Interviewer: What surface of the target does the binder cover?

Designer: It covers a patch of strands, a loop and a neighboring helix on a DUF3219 domain-containing protein from Bacillaceae. The structures and the binding outcomes drawn from them are all computed, not measured.

Interviewer: The target sequence is: MNTEVWLNKVPIKVFNYKEILDVDAKTLKSVTFDFEVRSEEYHTITTLLYDRTFDVNIPSRQRSFQGEIYNYSTSITNLYEKNQVGIFHLELREIK

The starting binder, a nanobody numbered sequentially along its chain, is: EVQLVESGGGLVQAGGSLRLSCVASGITISGGVLAWYRQPPGNERDWVATIYGDRTSYADSVKGRFTVSRDNAKNTLYLQMNSLEPEDTATYYCWDRSNKIWGQGTLVTVSS

Predicted complex (target, then binder):
């Protein structure tokens, strides 16, 4: 199911969105998701992620928190060719 | 050199509409993150809306009333403001996140 995540107000279309709850089964611990990044967007996205911490909003879930990157991976096949699309996987942990 | 120039501000009655423009020069705006902010008199700048690709995000106070868009052929960012309220009175600025460049602002005054 596709949804939207805002990182510092930047709206990103994500898929495979999942929430991980803390041991109390009520408090959010982290979120994970994937998103596509086109060749021409790569610099913009990597620059955004370099901040490592974000105001995170997921409007469809009414989630709003400060998040930090806990895990980060990419599936990039050929960055040098025009019209390529990479897949970024991101896990953001809530900063308490 | 990158420059952003806003226009389209003015005096409008509550319930009215206004469209702001922000013309970019020195860069193309496709692929970047662009935003509108506003500064009410005597206050700090508040976020209004962001556009990235074909995705948009809005502050709760303007959602459903304002629409951000861009025309890549004209290198121009727009803000369509409908159902204006006196609380929307502010100087409106466009912002390019990638270059960290602000425009000089355009004043919107909404009278009751």
């Amino acid at each position: 199911m596709n949804t939207e995540v805002w990182l510092n107000k930047v709206p990103i279309k994500v898929f495979n969105y999942k929430e991980i709850l803390d041991v109390d089964a009520k408090t959010l611990k982290s979120v994970t998701f994937d998103f596509e990044v086109r060749s021409e967007e790569y610099h913009t996205i990597t620059t955004l992620l370099y901040d490592r911490t974000f105001d995170v909003n997921i409007p469809s879930r009414q989630r709003s928190f400060q998040g930090e990157i806990y895990n980060y991976s990419t599936s990039i096949t050929n960055l040098y060719e025009k019209n390529q699309v990479g897949i970024f996987h991101l896990e953001l942990r809530e900063i308490k | 050199e990158v420059q952003l120039v806003e226009s389209g501000g003015g005096l409008v009655q509550a319930g009215g509409s206004l469209r702001l423009s922000c013309v970019a020069s020195g860069i193309t705006i496709s692929g970047g993150v662009l935003a509108w902010y506003r500064q009410p008199p005597g206050n700090e700048r508040d976020w209004v809306a962001t556009i990235y690709g074909d995705r948009t995000s809005y502050a709760d106070s303007v959602k459903g009333r304002f629409t951000v868009s861009r025309d890549n052929a004209k290198n121009t960012l727009y803000l369509q403001m409908n159902s204006l309220e006196p609380e929307d009175t502010a100087t409106y600025y466009c912002w390019d996140r990638s270059n960290k460049i602000w425009g000089q602002g355009t004043l919107v005054t909404v009278s009751s």

How do they meet?

Designer: The binder's CDR2 lies across target Trp6 and the stretch from Lys9 to Lys13, with its Tyr52 also reaching the helix. Binder Gly31, in CDR1, hydrogen-bonds through its backbone to target Thr44, and Arg97, in CDR3, forms a salt bridge with target Asp51.

Interviewer: Is binding lost with Tyr52Phe+Ser57Gly?

Designer: Yes, predicted binding declines sharply. Binder Tyr52 rests against target Val10, Glu41 and Ile45, while binder Ser57 touches target Trp6 and Pro11 and hydrogen-bonds to the Lys9 backbone. With both hydroxyls gone, the candidate has no reliable placement, and neither substitution can be blamed alone.

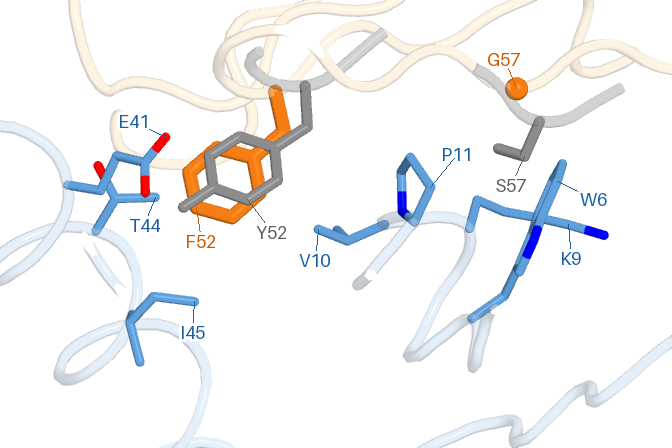
Tyr52Phe+Ser57Gly is shown with old side chains gray, new ones orange, and target residues, including Trp6, Lys9 and Glu41, blue. Throughout, dashed lines are the polar contacts of just the one model drawn; the text goes by what most predictions agree on, which may be fewer bonds.

Interviewer: Is binding preserved in the Thr56Phe variant?

Designer: Yes, essentially preserved in the prediction. Binder Thr56 only grazes target Pro11, and the ring merely brushes Pro11 and Glu4.

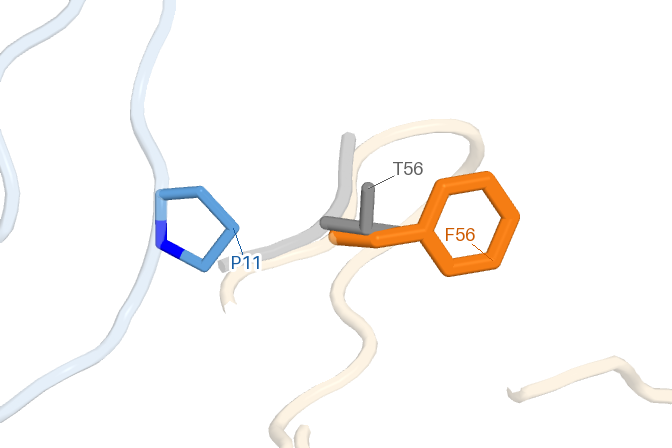
Thr56Phe is shown with target Pro11.

Interviewer: Rate Thr56Glu as positive, negative or null for affinity.

Designer: Null, most likely, as modelled. The glutamate skims the same two target residues, apparently too lightly for its charge to matter.

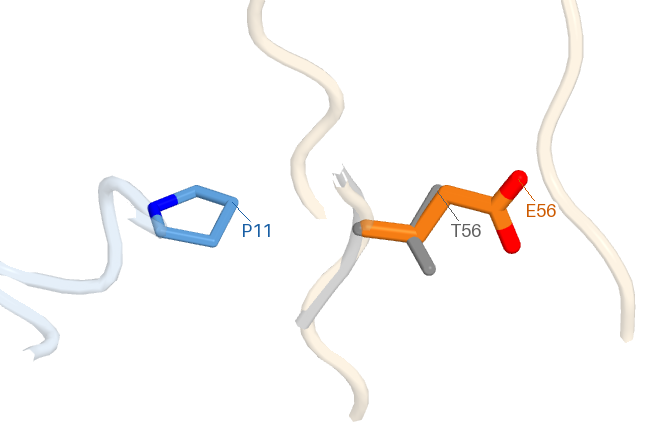
Thr56Glu is shown with target Pro11.

Interviewer: Good or bad for binding: Thr56Leu?

Designer: Neither, by prediction. Leucine hardly reaches target Pro11. Binder Tyr52 gains contact with target Thr44, and binder Arg55 pairs with target Glu41, to no clear benefit. The starting design remains the running best.

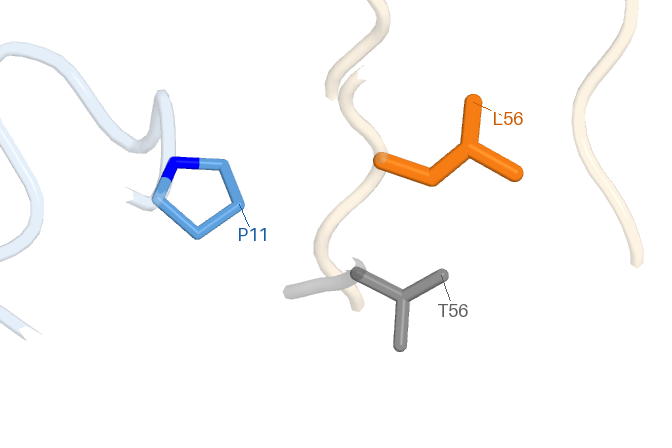
Thr56Leu is shown with target Pro11.

Interviewer: Is binding lost with Gly53Ser?

Designer: No, predicted binding improves. This CDR2 glycine has no stable contact, whereas serine hydrogen-bonds to Glu41 on the target helix. A small hydroxyl plausibly suits that carboxylate. Binder Tyr52 also picks up target Ile12, and this candidate becomes the running best.

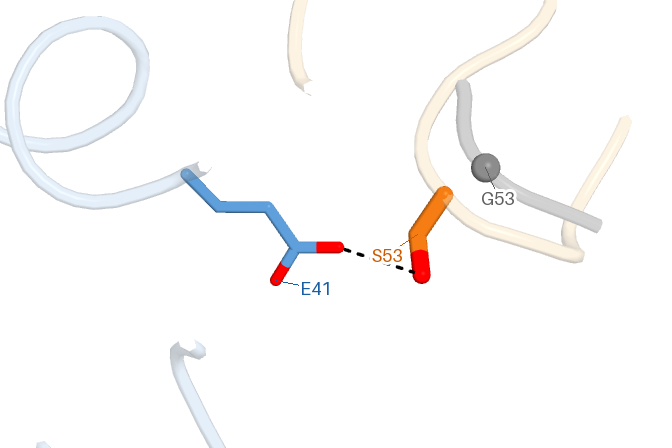
Gly53Ser is shown with target Glu41.

Interviewer: Is binding preserved with Thr50Gln+Tyr52Val?

Designer: No, it's predicted to be greatly reduced. Binder Gln50 gives up target Pro11 but hydrogen-bonds to the backbones of Asn8 and Lys9. Binder Val52 keeps only target Val10, losing Ile12 and the helix. Valine may be too short to span the site, though the two substitutions aren't separated.

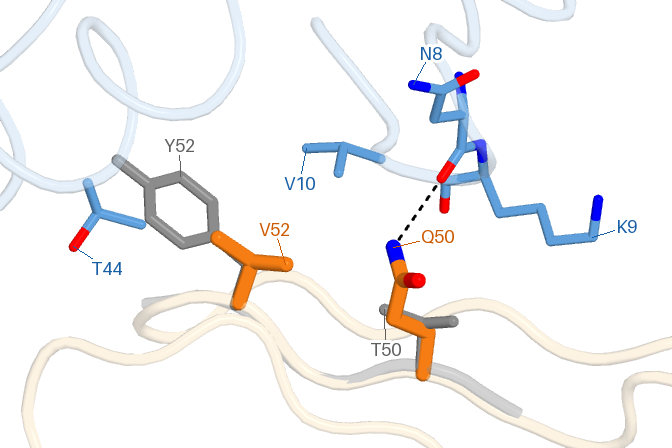
Thr50Gln+Tyr52Val is shown with target Asn8, Lys9, Val10 and Thr44, the old binder laid onto the new pose.

Interviewer: Positive, negative or null for affinity: Ser57Leu?

Designer: Strongly negative, as computed, and no dependable pose emerges. Leucine's side chain cannot replace serine's hydrogen bond to the target Lys9 backbone, which may be the trouble.

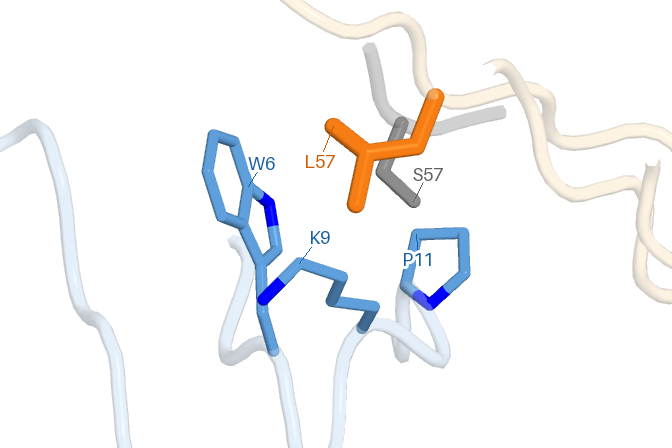
Ser57Leu is shown with target Trp6, Lys9 and Pro11.

Interviewer: Good or bad for binding: Ser53Phe?

Designer: Bad, in the prediction. The ring lies against target Glu40 and Glu41, but serine's hydrogen bond is gone, and binder Arg55 switches its salt bridge from target Glu4 to Glu41. A nonpolar ring seems a poor partner for this acidic spot.

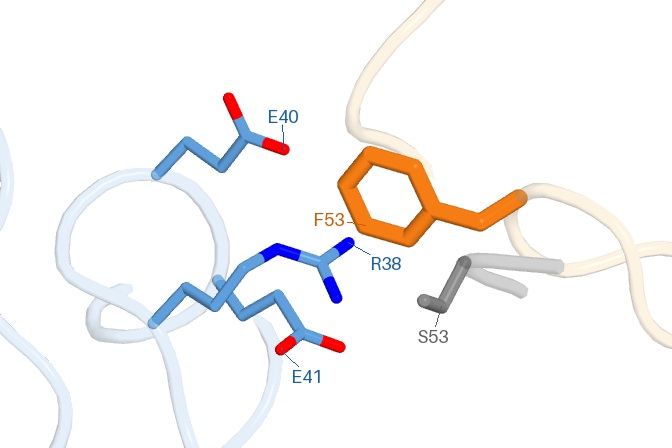
Ser53Phe is shown with target Arg38, Glu40 and Glu41.

Interviewer: Is binding lost with Gly31Tyr+Thr50Ser?

Designer: No, it's predicted to be preserved. Binder Tyr31 keeps the backbone bond to target Thr44 and adds contact with Glu40 and Glu41. However, the smaller Ser50 hardly reaches target Lys9 and Pro11, and binder Ser53 loses its hydrogen bond. Gains and losses may cancel, and neither substitution is kept.

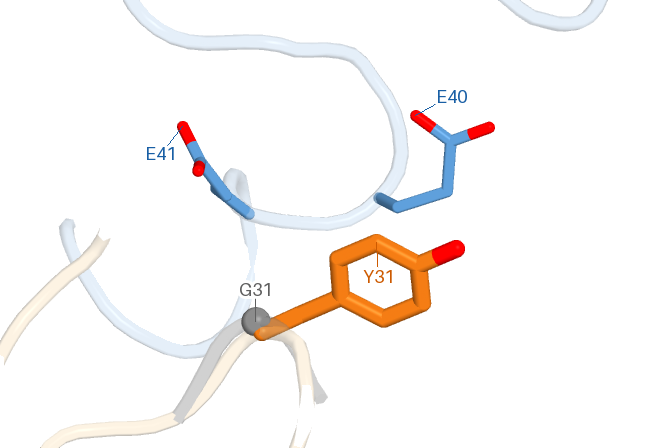
Gly31Tyr is shown with target Glu40 and Glu41.

Interviewer: Is binding preserved in the Ser57Leu+Arg97Leu variant?

Designer: No, modelled binding falls steeply, and the binder sits differently. Its residue 57 leaves the target strands for Thr47, while its residue 97 trades target Leu48 and the Asp51 salt bridge for Val10, Thr44 and Ile45. Ser57Leu is very damaging alone, so the cost of losing arginine is unclear.

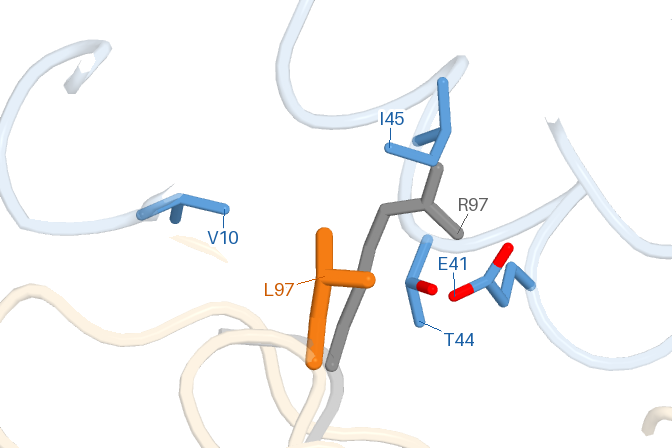
Arg97Leu is shown with target Val10, Glu41, Thr44 and Ile45, the old binder laid onto the new pose.

Interviewer: Rate Tyr52His as positive, negative or null for affinity.

Designer: Negative by a wide predicted margin. Histidine still touches target Val10 and hydrogen-bonds to Glu41, and even adds a bond to the Pro11 backbone. But it loses tyrosine's packing against target Ile12, Glu41, Thr44 and Ile45, suggesting that polar contacts cannot make up for the larger ring.

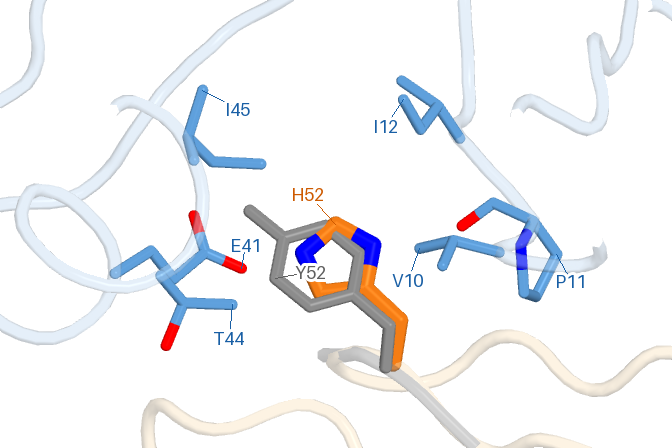
Tyr52His is shown with target Val10, Pro11, Ile12, Glu41, Thr44 and Ile45.

Interviewer: Good or bad for binding: Val33Ile?

Designer: Good, as modelled. This CDR1 valine touches target Val10 and Thr44, and isoleucine keeps both while reaching Leu48. The extra carbon probably fills a largely nonpolar space. Although binder Thr50 slips off target Lys9, Ile33 joins Ser53 in the running best.

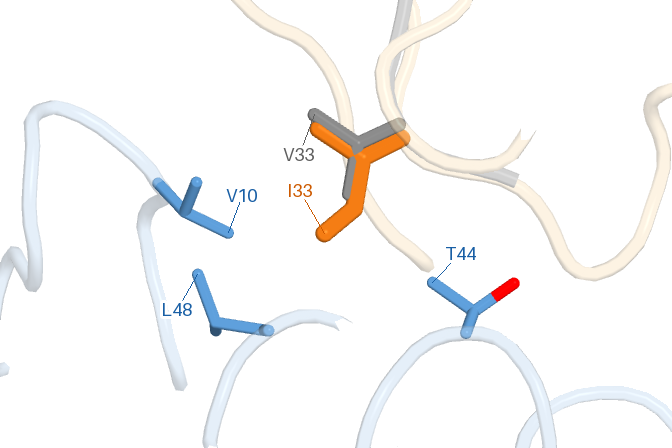
Val33Ile is shown with target Val10, Thr44 and Leu48.

Interviewer: Is binding lost with Ser53Gly?

Designer: Yes, computed binding declines. Binder Thr50 regains target Lys9, but serine's hydrogen bond to target Glu41 disappears. The reversal supports the idea that this bond is useful, and serine stays.

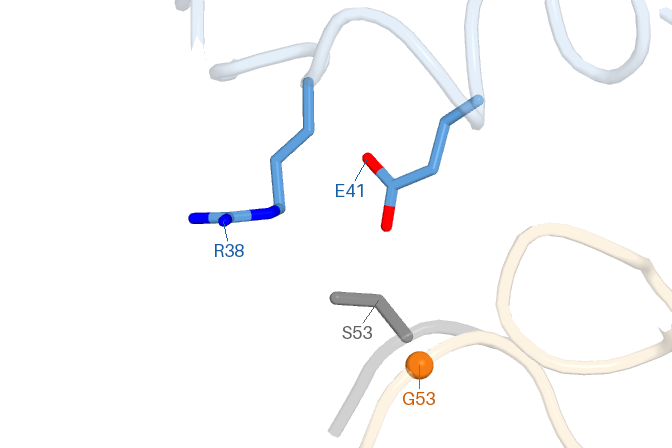
Ser53Gly is shown with target Arg38 and Glu41.

Interviewer: Is binding preserved with Ser57Asp?

Designer: No, it's expected to drop sharply, and the binder cannot be placed with confidence. Serine probably donates its hydrogen bond to the backbone carbonyl of target Lys9. A charged aspartate cannot do that, and target Glu4 may also repel it.

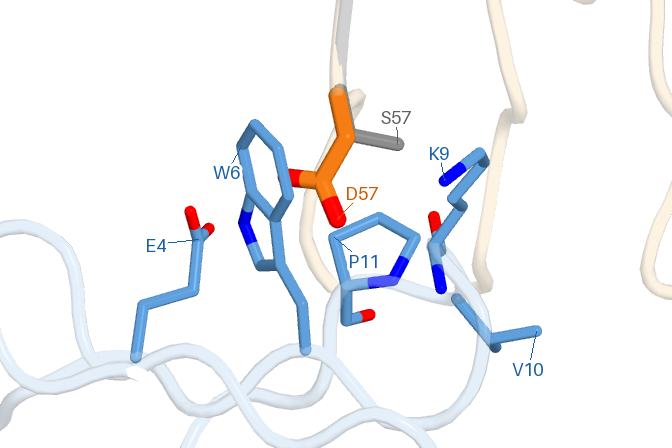
Ser57Asp is shown with target Glu4, Trp6, Lys9, Val10 and Pro11, the variant laid onto the earlier design's pose.

Interviewer: Positive, negative or null for affinity: Tyr58Trp?

Designer: Most likely null, by prediction. Either ring at this CDR2 position only brushes target Trp6. Binder Thr50 recovers target Lys9, while binder Ser98 loses a hydrogen bond to target Thr44. The running best is unchanged.

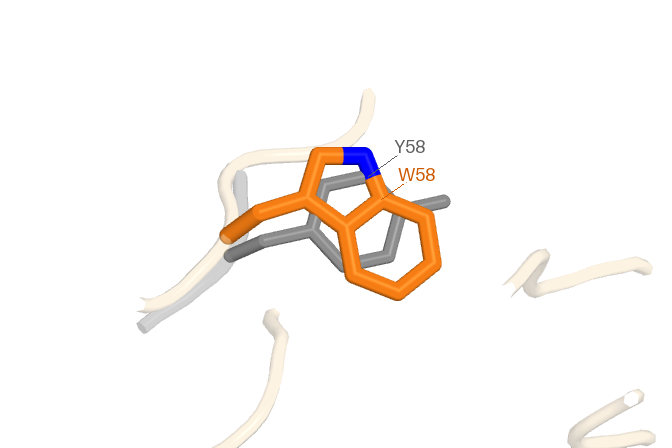
Tyr58Trp is shown with no target residue close enough to draw.

Interviewer: Good or bad for binding: Thr56Val+Ser57Asn?

Designer: Good, in the prediction, and both enter the running best. Binder Val56 just grazes target Pro11. Binder Asn57 keeps serine's contacts with target Trp6 and Pro11 and the Lys9 backbone bond, which fits an amide's ability to donate where aspartate cannot. Elsewhere, binder Trp47 loses target Trp6, and binder Ser98 loses its bond to target Thr44. The contacts don't explain the gain, and neither substitution earns sole credit.

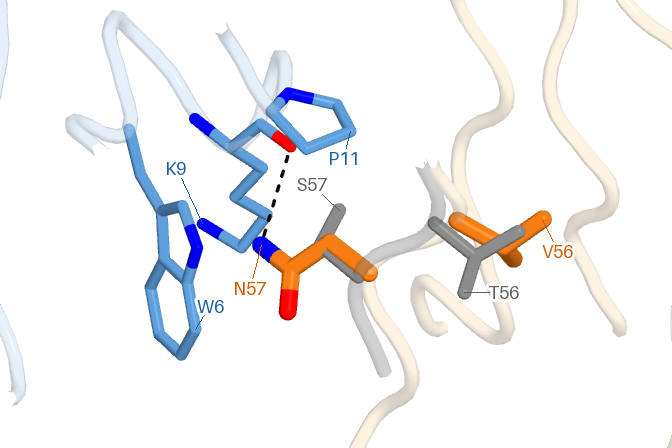
Thr56Val+Ser57Asn is shown with target Trp6, Lys9 and Pro11.

Interviewer: Is binding lost with Gly31Asn+Arg55Tyr?

Designer: Yes, predicted binding declines. Binder Asn31 keeps its backbone bond and adds target Glu40. Binder Tyr55 still lies on target Pro11 and Lys13 but lacks arginine's salt bridge to Glu4, and binder Tyr52 loses target Ile12. The missing charge pair is a plausible cause, though it isn't isolated.

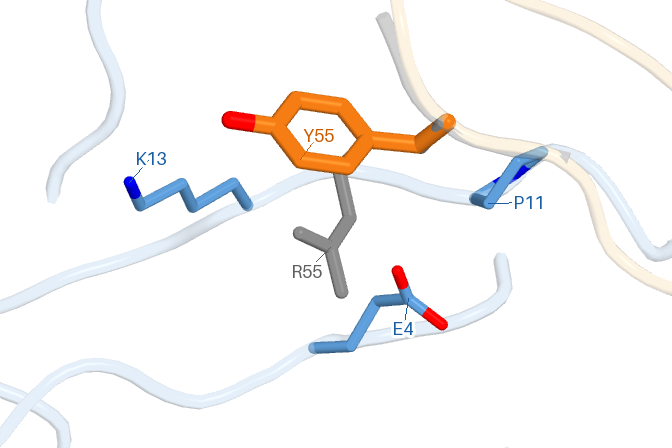
Arg55Tyr is shown with target Glu4, Pro11 and Lys13.

Interviewer: Which design is best overall?

Designer: The one carrying Val33Ile+Gly53Ser+Thr56Val+Ser57Asn, which has a confidently modelled interface and far better predicted binding than the start. Its sequence is: EVQLVESGGGLVQAGGSLRLSCVASGITISGGILAWYRQPPGNERDWVATIYSDRVNYADSVKGRFTVSRDNAKNTLYLQMNSLEPEDTATYYCWDRSNKIWGQGTLVTVSS

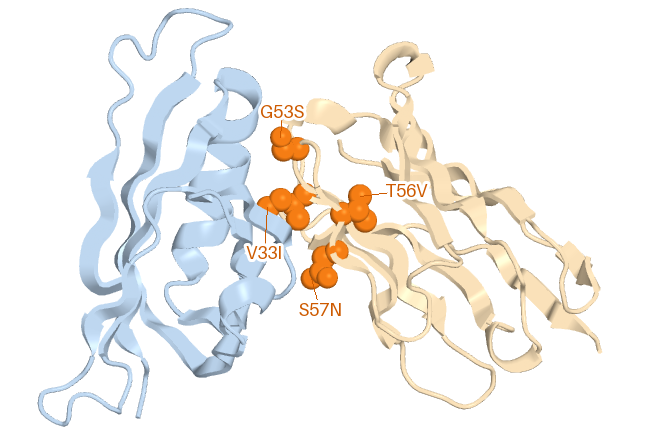
The final complex shows the target in pale blue and the binder in pale orange, with side chains that differ from the start as orange spheres.

Interviewer: What does this target want from a binder?

Designer: The predictions favor a CDR2 that links strands to helix. That means tyrosine at binder position 52, spanning target Val10, Ile12, Glu41 and Ile45, and a small hydrogen-bond donor at 53 for target Glu41. Binder position 57 suits a neutral donor, serine or asparagine, facing the target Lys9 backbone, and isoleucine at binder position 33 extends packing to target Leu48.

Binder Arg55 and Arg97 pair with target Glu4 and Asp51 and seem worth keeping, though neither is changed alone. Binder positions 56 and 58 tolerate the substitutions tried. The predictions disfavor a smaller side chain at binder position 52, glycine or phenylalanine at 53, and leucine or aspartate at 57.